Interviewer: The target is glutamine amidotransferase from a Porticoccaceae bacterium.

Target sequence: MEKTVAIFLHMQDDQPGYISDYLLKNNISHKLVRLFNGDQIPDINEVCGLVFMGGTMSVNDGLDWLNEEIALIKEAVKRNIPILGHCLGGQLISVALGAKVISNPHEEIGWHYCSKETNEASKEWLKGVEDDFLMFHWHKETFDLPSGAKLLFSSDYCDNQAFIINHNILAMQCHVEMTESLVEDWAFSWRNHLKVNGKNIQSYEEIIDNLSEKIQALNKVANILYDTWVSKIYDH

Starting minibinder: MKYTKEEIVELAKEIQKLDKKSYKKVKEIVVDMQDEVAKENPPPFGNPLDEKGMKELAEYLSEEQADELYEKIIKVIEES

The predicted pose of the binder on its target:
Amino acid sequence: MEKTVAIFLHMQDDQPGYISDYLLKNNISHKLVRLFNGDQIPDINEVCGLVFMGGTMSVNDGLDWLNEEIALIKEAVKRNIPILGHCLGGQLISVALGAKVISNPHEEIGWHYCSKETNEASKEWLKGVEDDFLMFHWHKETFDLPSGAKLLFSSDYCDNQAFIINHNILAMQCHVEMTESLVEDWAFSWRNHLKVNGKNIQSYEEIIDNLSEKIQALNKVANILYDTWVSKIYDH
Amino acid sequence: MKYTKEEIVELAKEIQKLDKKSYKKVKEIVVDMQDEVAKENPPPFGNPLDEKGMKELAEYLSEEQADELYEKIIKVIEES
Repeated sequence: MEKTVAIFLHMQDDQPGYISDYLLKNNISHKLVRLFNGDQIPDINEVCGLVFMGGTMSVNDGLDWLNEEIALIKEAVKRNIPILGHCLGGQLISVALGAKVISNPHEEIGWHYCSKETNEASKEWLKGVEDDFLMFHWHKETFDLPSGAKLLFSSDYCDNQAFIINHNILAMQCHVEMTESLVEDWAFSWRNHLKVNGKNIQSYEEIIDNLSEKIQALNKVANILYDTWVSKIYDH
Repeated sequence: MKYTKEEIVELAKEIQKLDKKSYKKVKEIVVDMQDEVAKENPPPFGNPLDEKGMKELAEYLSEEQADELYEKIIKVIEES
């Protein structure tokens, strides 16, 4: 395959996490793009998929390079190019498709269970995943569902955790892409934010407790979601 | 104080231009200052290294802390 997956990063020290490991393991070419740092917008004729990672900014901040990503998503939709979004990336997809990003009723940080929806899209995309499954979260905003979207799963603290639209666009509010080292780095770097008491925000200790096993379980869910999404790259 | 709070906020733009190693050093400096501020104030919310997060932190800094923060960040920028 001569086309590549473009992965958009939004922080200088951020990494693509497990999605890069997954693509490499499956011999799928990918490249990292940092528009905020002056990288060129990829030639859309040279991409076979777009992936948007998380970040600390809001789609509502009016940043020019985020607006460029939204415009690219709209063009990719017209061309039926598969699109995948994590956290901020999921919010970018929602906005590009005409929905809003707003404050979530709760800030949601740490390991919280998600519950599958009972619709056919959720059955397809989460086949083999338990009805209640542990995911990693770090967000204060949430997306609304665009028209035509199918909700896949929710958590106690966020109604709209993931949706699928046009069979090949997957948007997630959660972080299925985490690695052990990324969770450790985020928890340490943001440790002052974790001092807020509440069930919705786990402590540093709660986040890193049994981390290897939690990441292993997370990676299994990631494989299931990514397998289905990547299959759309090869569809005609 | 030698540096205004507005000048500290403007550092966020220069921080985004740093390589990965230098960016991480600045993040540690800012988070250490958050630790100091948190001893006597509510913890800051938001991203410590973008313009919004630096503005939030700056609201809690003493003049001495603001000068210290600015000087430490500038040293990393000059050494990168």

Designer: Every structure and every effect on binding here is a computed prediction, not a measurement.

Interviewer: What do the binder mutations D19T and K27Q do together?

Designer: Computed binding goes down, so the starting design remains the incumbent. D19 only grazes target Q12, whereas K27 forms a salt bridge with target D13. Losing that charge pair is a plausible cause, but the mutations come together and the variant cannot be placed reliably.

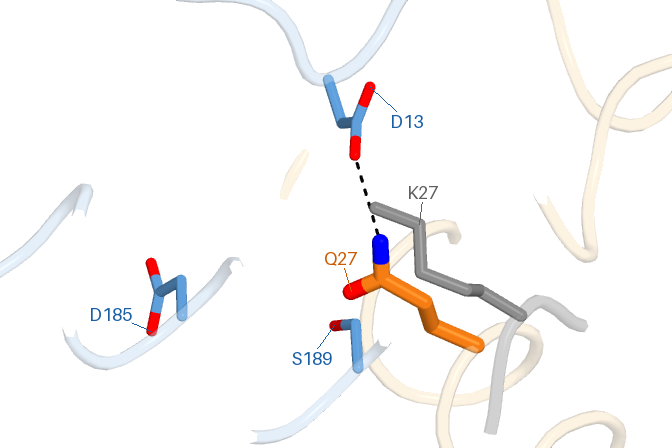
K27Q near target D13, D185 and S189, with the old side chain gray, the new one orange and target residues blue. These views use one predicted model apiece and draw its polar contacts as dashes; the description keeps to bonds found in a majority of the models.

Interviewer: What about V31N?

Designer: Computed binding is about level, and valine stays. It sits in the binder's second helix, against target S189. The model is unsure how the asparagine variant docks, so contacts cannot explain the tie.

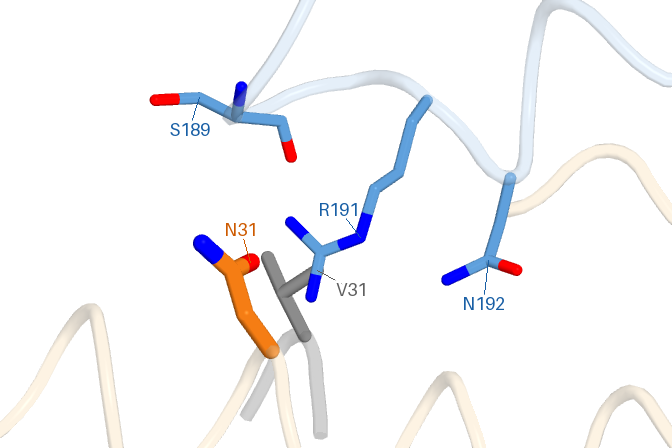
V31N beside target S189, R191 and N192.

Interviewer: And N47H, in a binder loop?

Designer: The modelled interaction gets stronger, making this the incumbent. Histidine gives up asparagine's hydrogen bond to target T56 but still rests against T56 and W190. Its ring may suit that tryptophan better. Binder K27 and P48 also gain contacts with target S189.

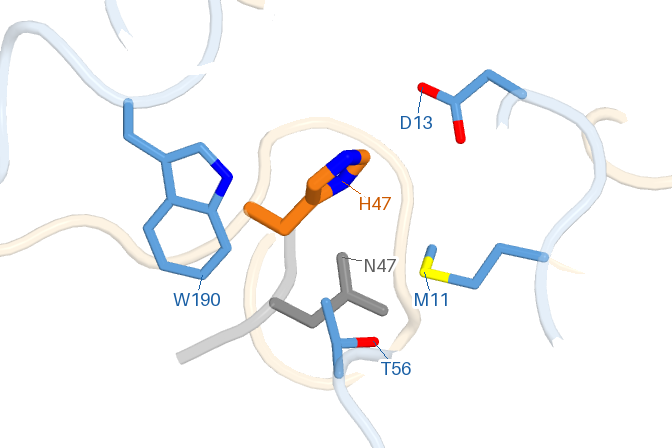
N47H among target M11, D13, T56 and W190.

Interviewer: What happens with H47W?

Designer: It is computed to be favorable and is carried forward. Tryptophan keeps the contacts with target T56 and W190 and reaches M11 and S189, while binder V31 also settles against S189. The larger ring probably covers more of this surface.

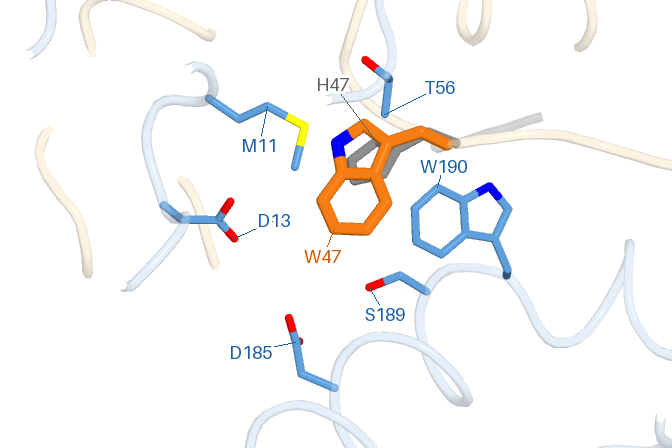
H47W with target M11, T56, S189 and W190.

Interviewer: How does V31W with W47Q fare?

Designer: Computed binding goes down sharply, and the incumbent stands. Binder V31 lies against target F188, S189 and R191, where tryptophan might crowd, and glutamine removes the ring beside target W190. Either could hurt, and there is no trustworthy pose to inspect.

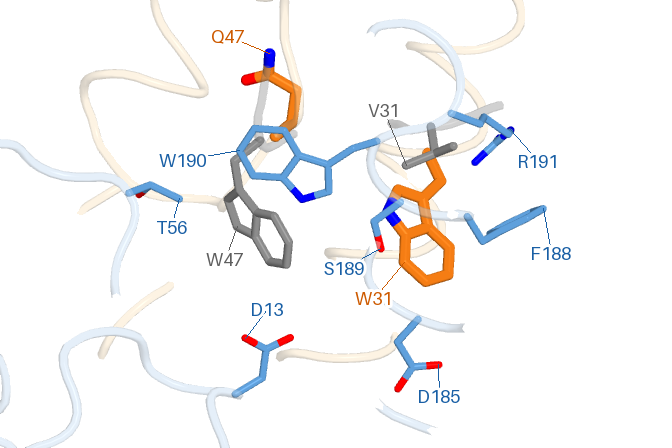
V31W and W47Q near target T56, F188, S189, W190 and R191.

Interviewer: And W47Q paired with P42G?

Designer: The modelled interaction gets much weaker, so neither is kept. Binder P42 hardly reaches target K195, though glycine could loosen its loop. The variant's placement is uncertain, but two steep drops sharing W47Q cast suspicion on the lost ring.

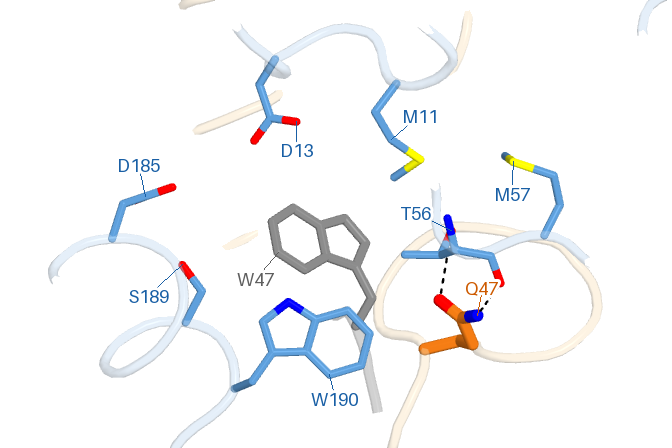
W47Q amid target M11, T56, S189 and W190.

Interviewer: What does D32N do in the second helix?

Designer: Computed binding is essentially unchanged, and D32 stays. Its salt bridge with target R191 becomes a hydrogen bond, and binder V31 loses contact with target S189. A neutral polar partner for the arginine seems adequate here.

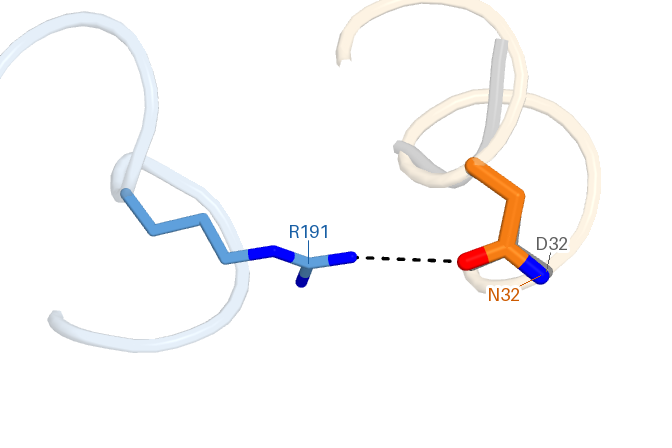
D32N next to target R191.

Interviewer: What about K20Y with F45Q?

Designer: Computed binding goes up a great deal, giving a new incumbent. In the second helix, K20 only brushes target Q15, whereas tyrosine lies against both Q12 and Q15. In the loop, F45 skims target W190, N192 and H193, while glutamine makes a backbone hydrogen bond with W190 and a hydrogen bond to H193. Binder Q16 also gains hydrogen bonds with target Q12 and contact with F36, although binder W47 leaves target M11. Both mutations could contribute, and this variant cannot divide the credit.

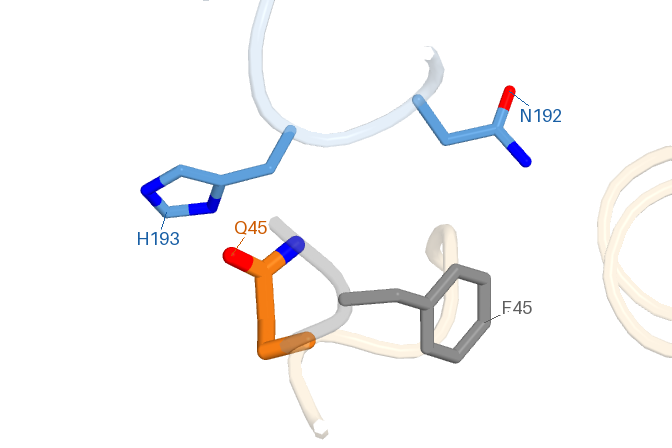
F45Q beside target N192 and H193.

Interviewer: And E28V with W47H?

Designer: The pair is computed to be favorable, and both are adopted. E28, in the second helix, leans on target F188, while valine finds no lasting partner. In the outgoing incumbent, W47 touches target D13, T56, W138, W186, S189 and W190. Histidine keeps only D13, including a hydrogen bond, and W190. Elsewhere, binder K27 meets F188, and binder V31 and Q34 gain hydrogen bonds to target R191, while the loop loses backbone bonds to W190. The gain may come from the helix settling differently, so it does not show that histidine alone beats tryptophan.

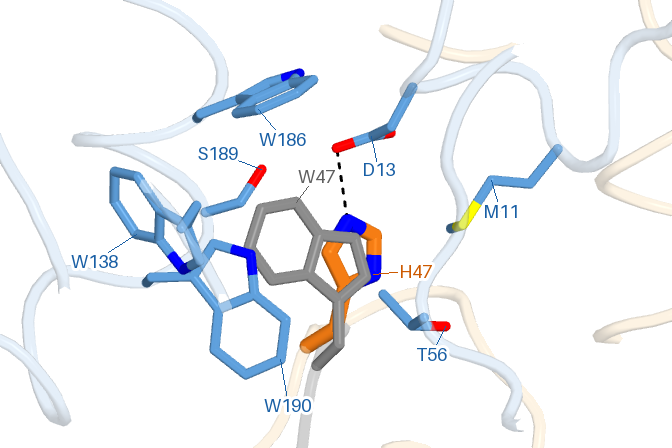
W47H among target D13, T56, W138, W186, S189 and W190.

Interviewer: What comes of Q45F with H47Q?

Designer: The modelled interaction gets far weaker, and both are discarded. Q45 lightly touches the target around H193, and phenylalanine holds no stable contact. Glutamine at 47 meets target T56 and hydrogen-bonds to W190, but lacks histidine's bond to target D13. Every variant with glutamine there fares badly, which suggests a ring matters, although that mutation never appears alone.

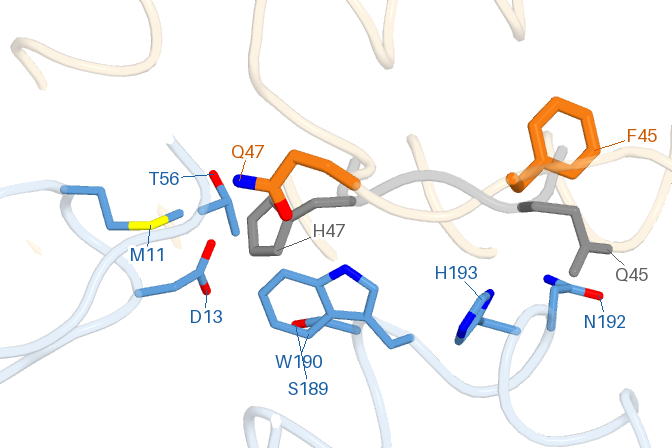
H47Q and Q45F with target D13, T56, W190, N192 and H193.

Interviewer: How about Y20S?

Designer: Computed binding goes down, so tyrosine stays. Its ring spans target Q12 and Q15, whereas serine scarcely reaches Q12. Hydrogen bonds from binder V31 and Q34 to target R191 also disappear. This single mutation supports a role for Y20 itself, probably as a broad surface against the two glutamines.

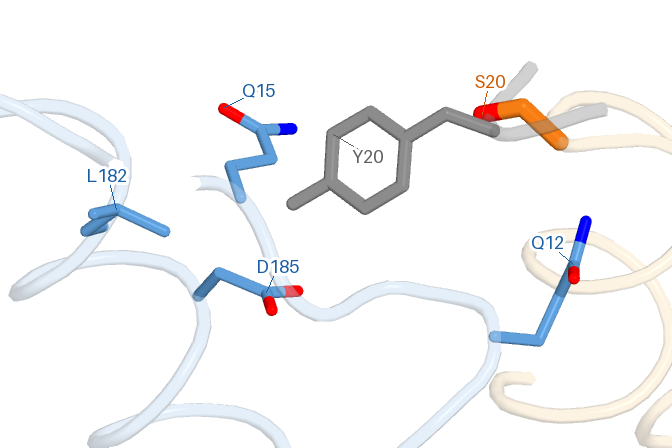
Y20S near target Q12, Q15, L182 and D185.

Interviewer: And P43N with Q45F?

Designer: That is computed to be unfavorable, leaving the incumbent in place. Binder P43 rests on target N192, a contact asparagine does not sustain, and neighboring P44 loses its backbone hydrogen bond to N192. Position 45 makes only glancing contact either way. A change in loop shape is plausible, with either mutation responsible.

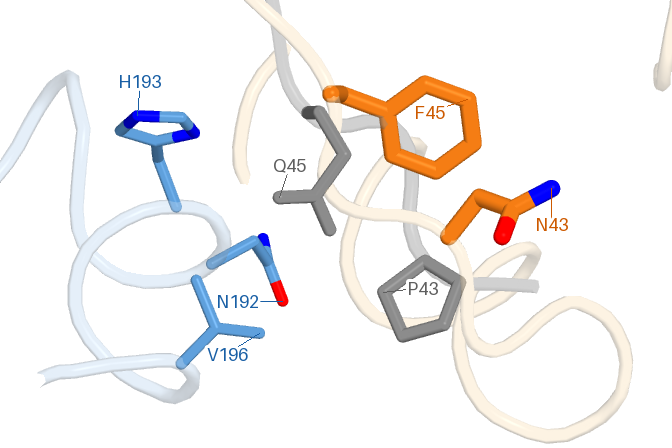
Q45F and P43N beside target N192, H193 and V196.

Interviewer: What does Q16E do in the first helix?

Designer: The modelled interaction gets weaker, and Q16 is retained. Glutamate keeps the contact with target M11 and the hydrogen bonds with Q12, and adds a backbone bond with N37, but leaves F36. Binder Y23 also loses its hydrogen bond to target D13. A negative charge may be poorly suited to this partly nonpolar patch.

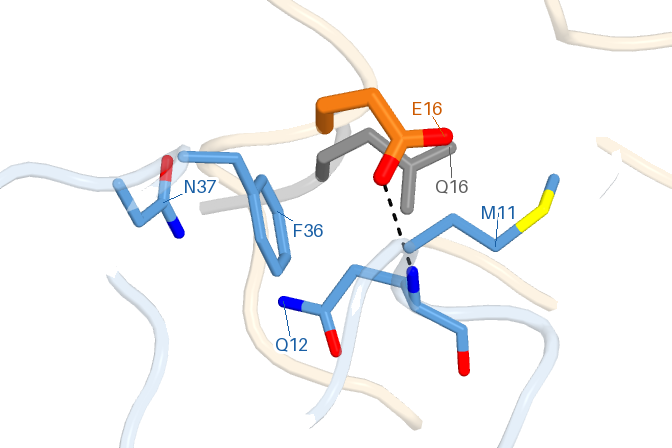
Q16E among target M11, Q12, F36 and N37.

Interviewer: What about D35W in the second helix?

Designer: Computed binding goes down steeply, so aspartate stays. Tryptophan spreads over target R191, N192 and K195 but gives up the salt bridge with R191. Binder Q16 and Y20 also lose contacts with target Q12. Bulk seems a poor substitute for charge on this polar stretch, and it may displace the binder.

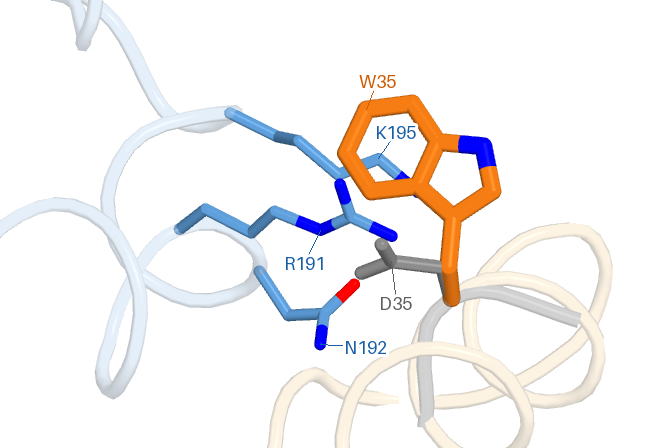
D35W near target R191, N192 and K195, with the old binder laid onto the new pose.

Interviewer: And P44L with P48S?

Designer: The pair is computed to be strongly unfavorable and is dropped. Binder P44 makes a backbone hydrogen bond to target N192, and P48 sits against target S189. These prolines may hold the loop in shape, but without a dependable pose that remains an inference.

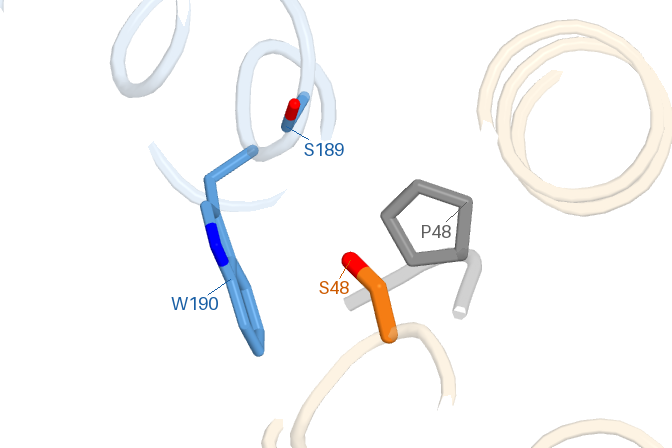
P48S next to target S189 and W190.

Interviewer: How does V31W with P44S turn out?

Designer: The modelled interaction gets much weaker, and the incumbent holds. Tryptophan touches target F188 and S189 but loses valine's packing and backbone hydrogen bond with R191. Serine only skirts target N192 and H193, without proline's backbone bond. Crowding at the helix, a looser loop or both could be to blame.

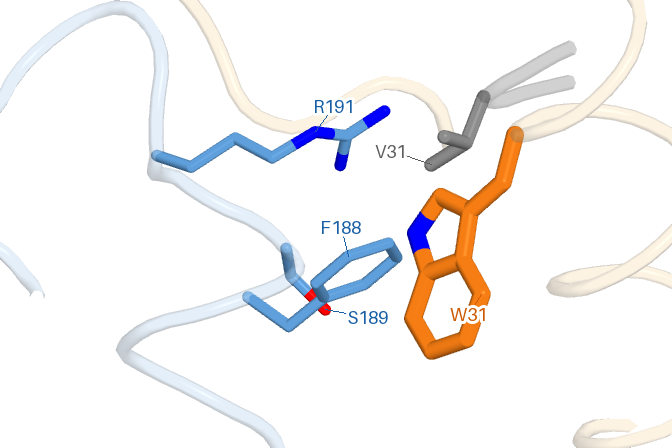
V31W against target F188, S189 and R191.

Interviewer: Which design comes out best overall?

Designer: The one carrying K20Y, E28V, F45Q and N47H, whose predicted binding is far stronger than the start's.

Final sequence: MKYTKEEIVELAKEIQKLDYKSYKKVKVIVVDMQDEVAKENPPPQGHPLDEKGMKELAEYLSEEQADELYEKIIKVIEES

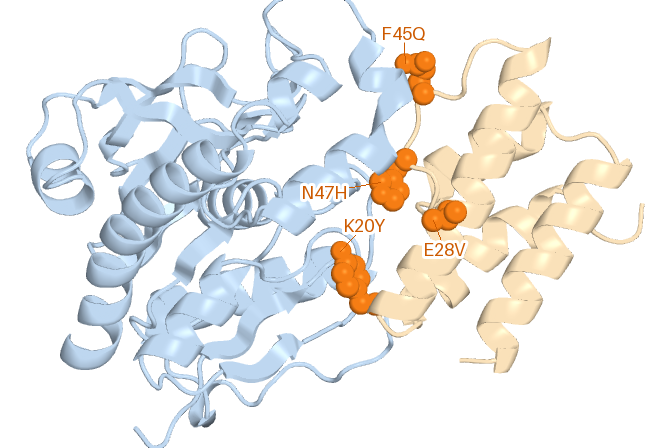
The whole final complex, with the target pale blue, the binder pale orange and side chains that differ from the start as orange spheres.

Interviewer: What does this target want from a binder?

Designer: Around the target loop from M11 to Q15, the predictions favor neutral glutamine at binder position 16 and a broad side chain such as tyrosine at 20. Target D13 takes hydrogen bonds from binder Y23 and H47 and a salt bridge from K27, which also pairs with target D185.

Along target F188 to N192, they favor a compact residue at binder position 31, with Q34 and a negatively charged D35 engaging target R191. The binder loop does best with a ring at 47 against target W190, glutamine at 45 and prolines at 43, 44 and 48, although the evidence for that glutamine and the prolines comes only from paired mutations.

Single mutations argue against glutamate at 16, serine at 20 and tryptophan at 35. Less directly, the predictions also disfavor glutamine at 47, tryptophan at 31 and removing the positive charge at 27.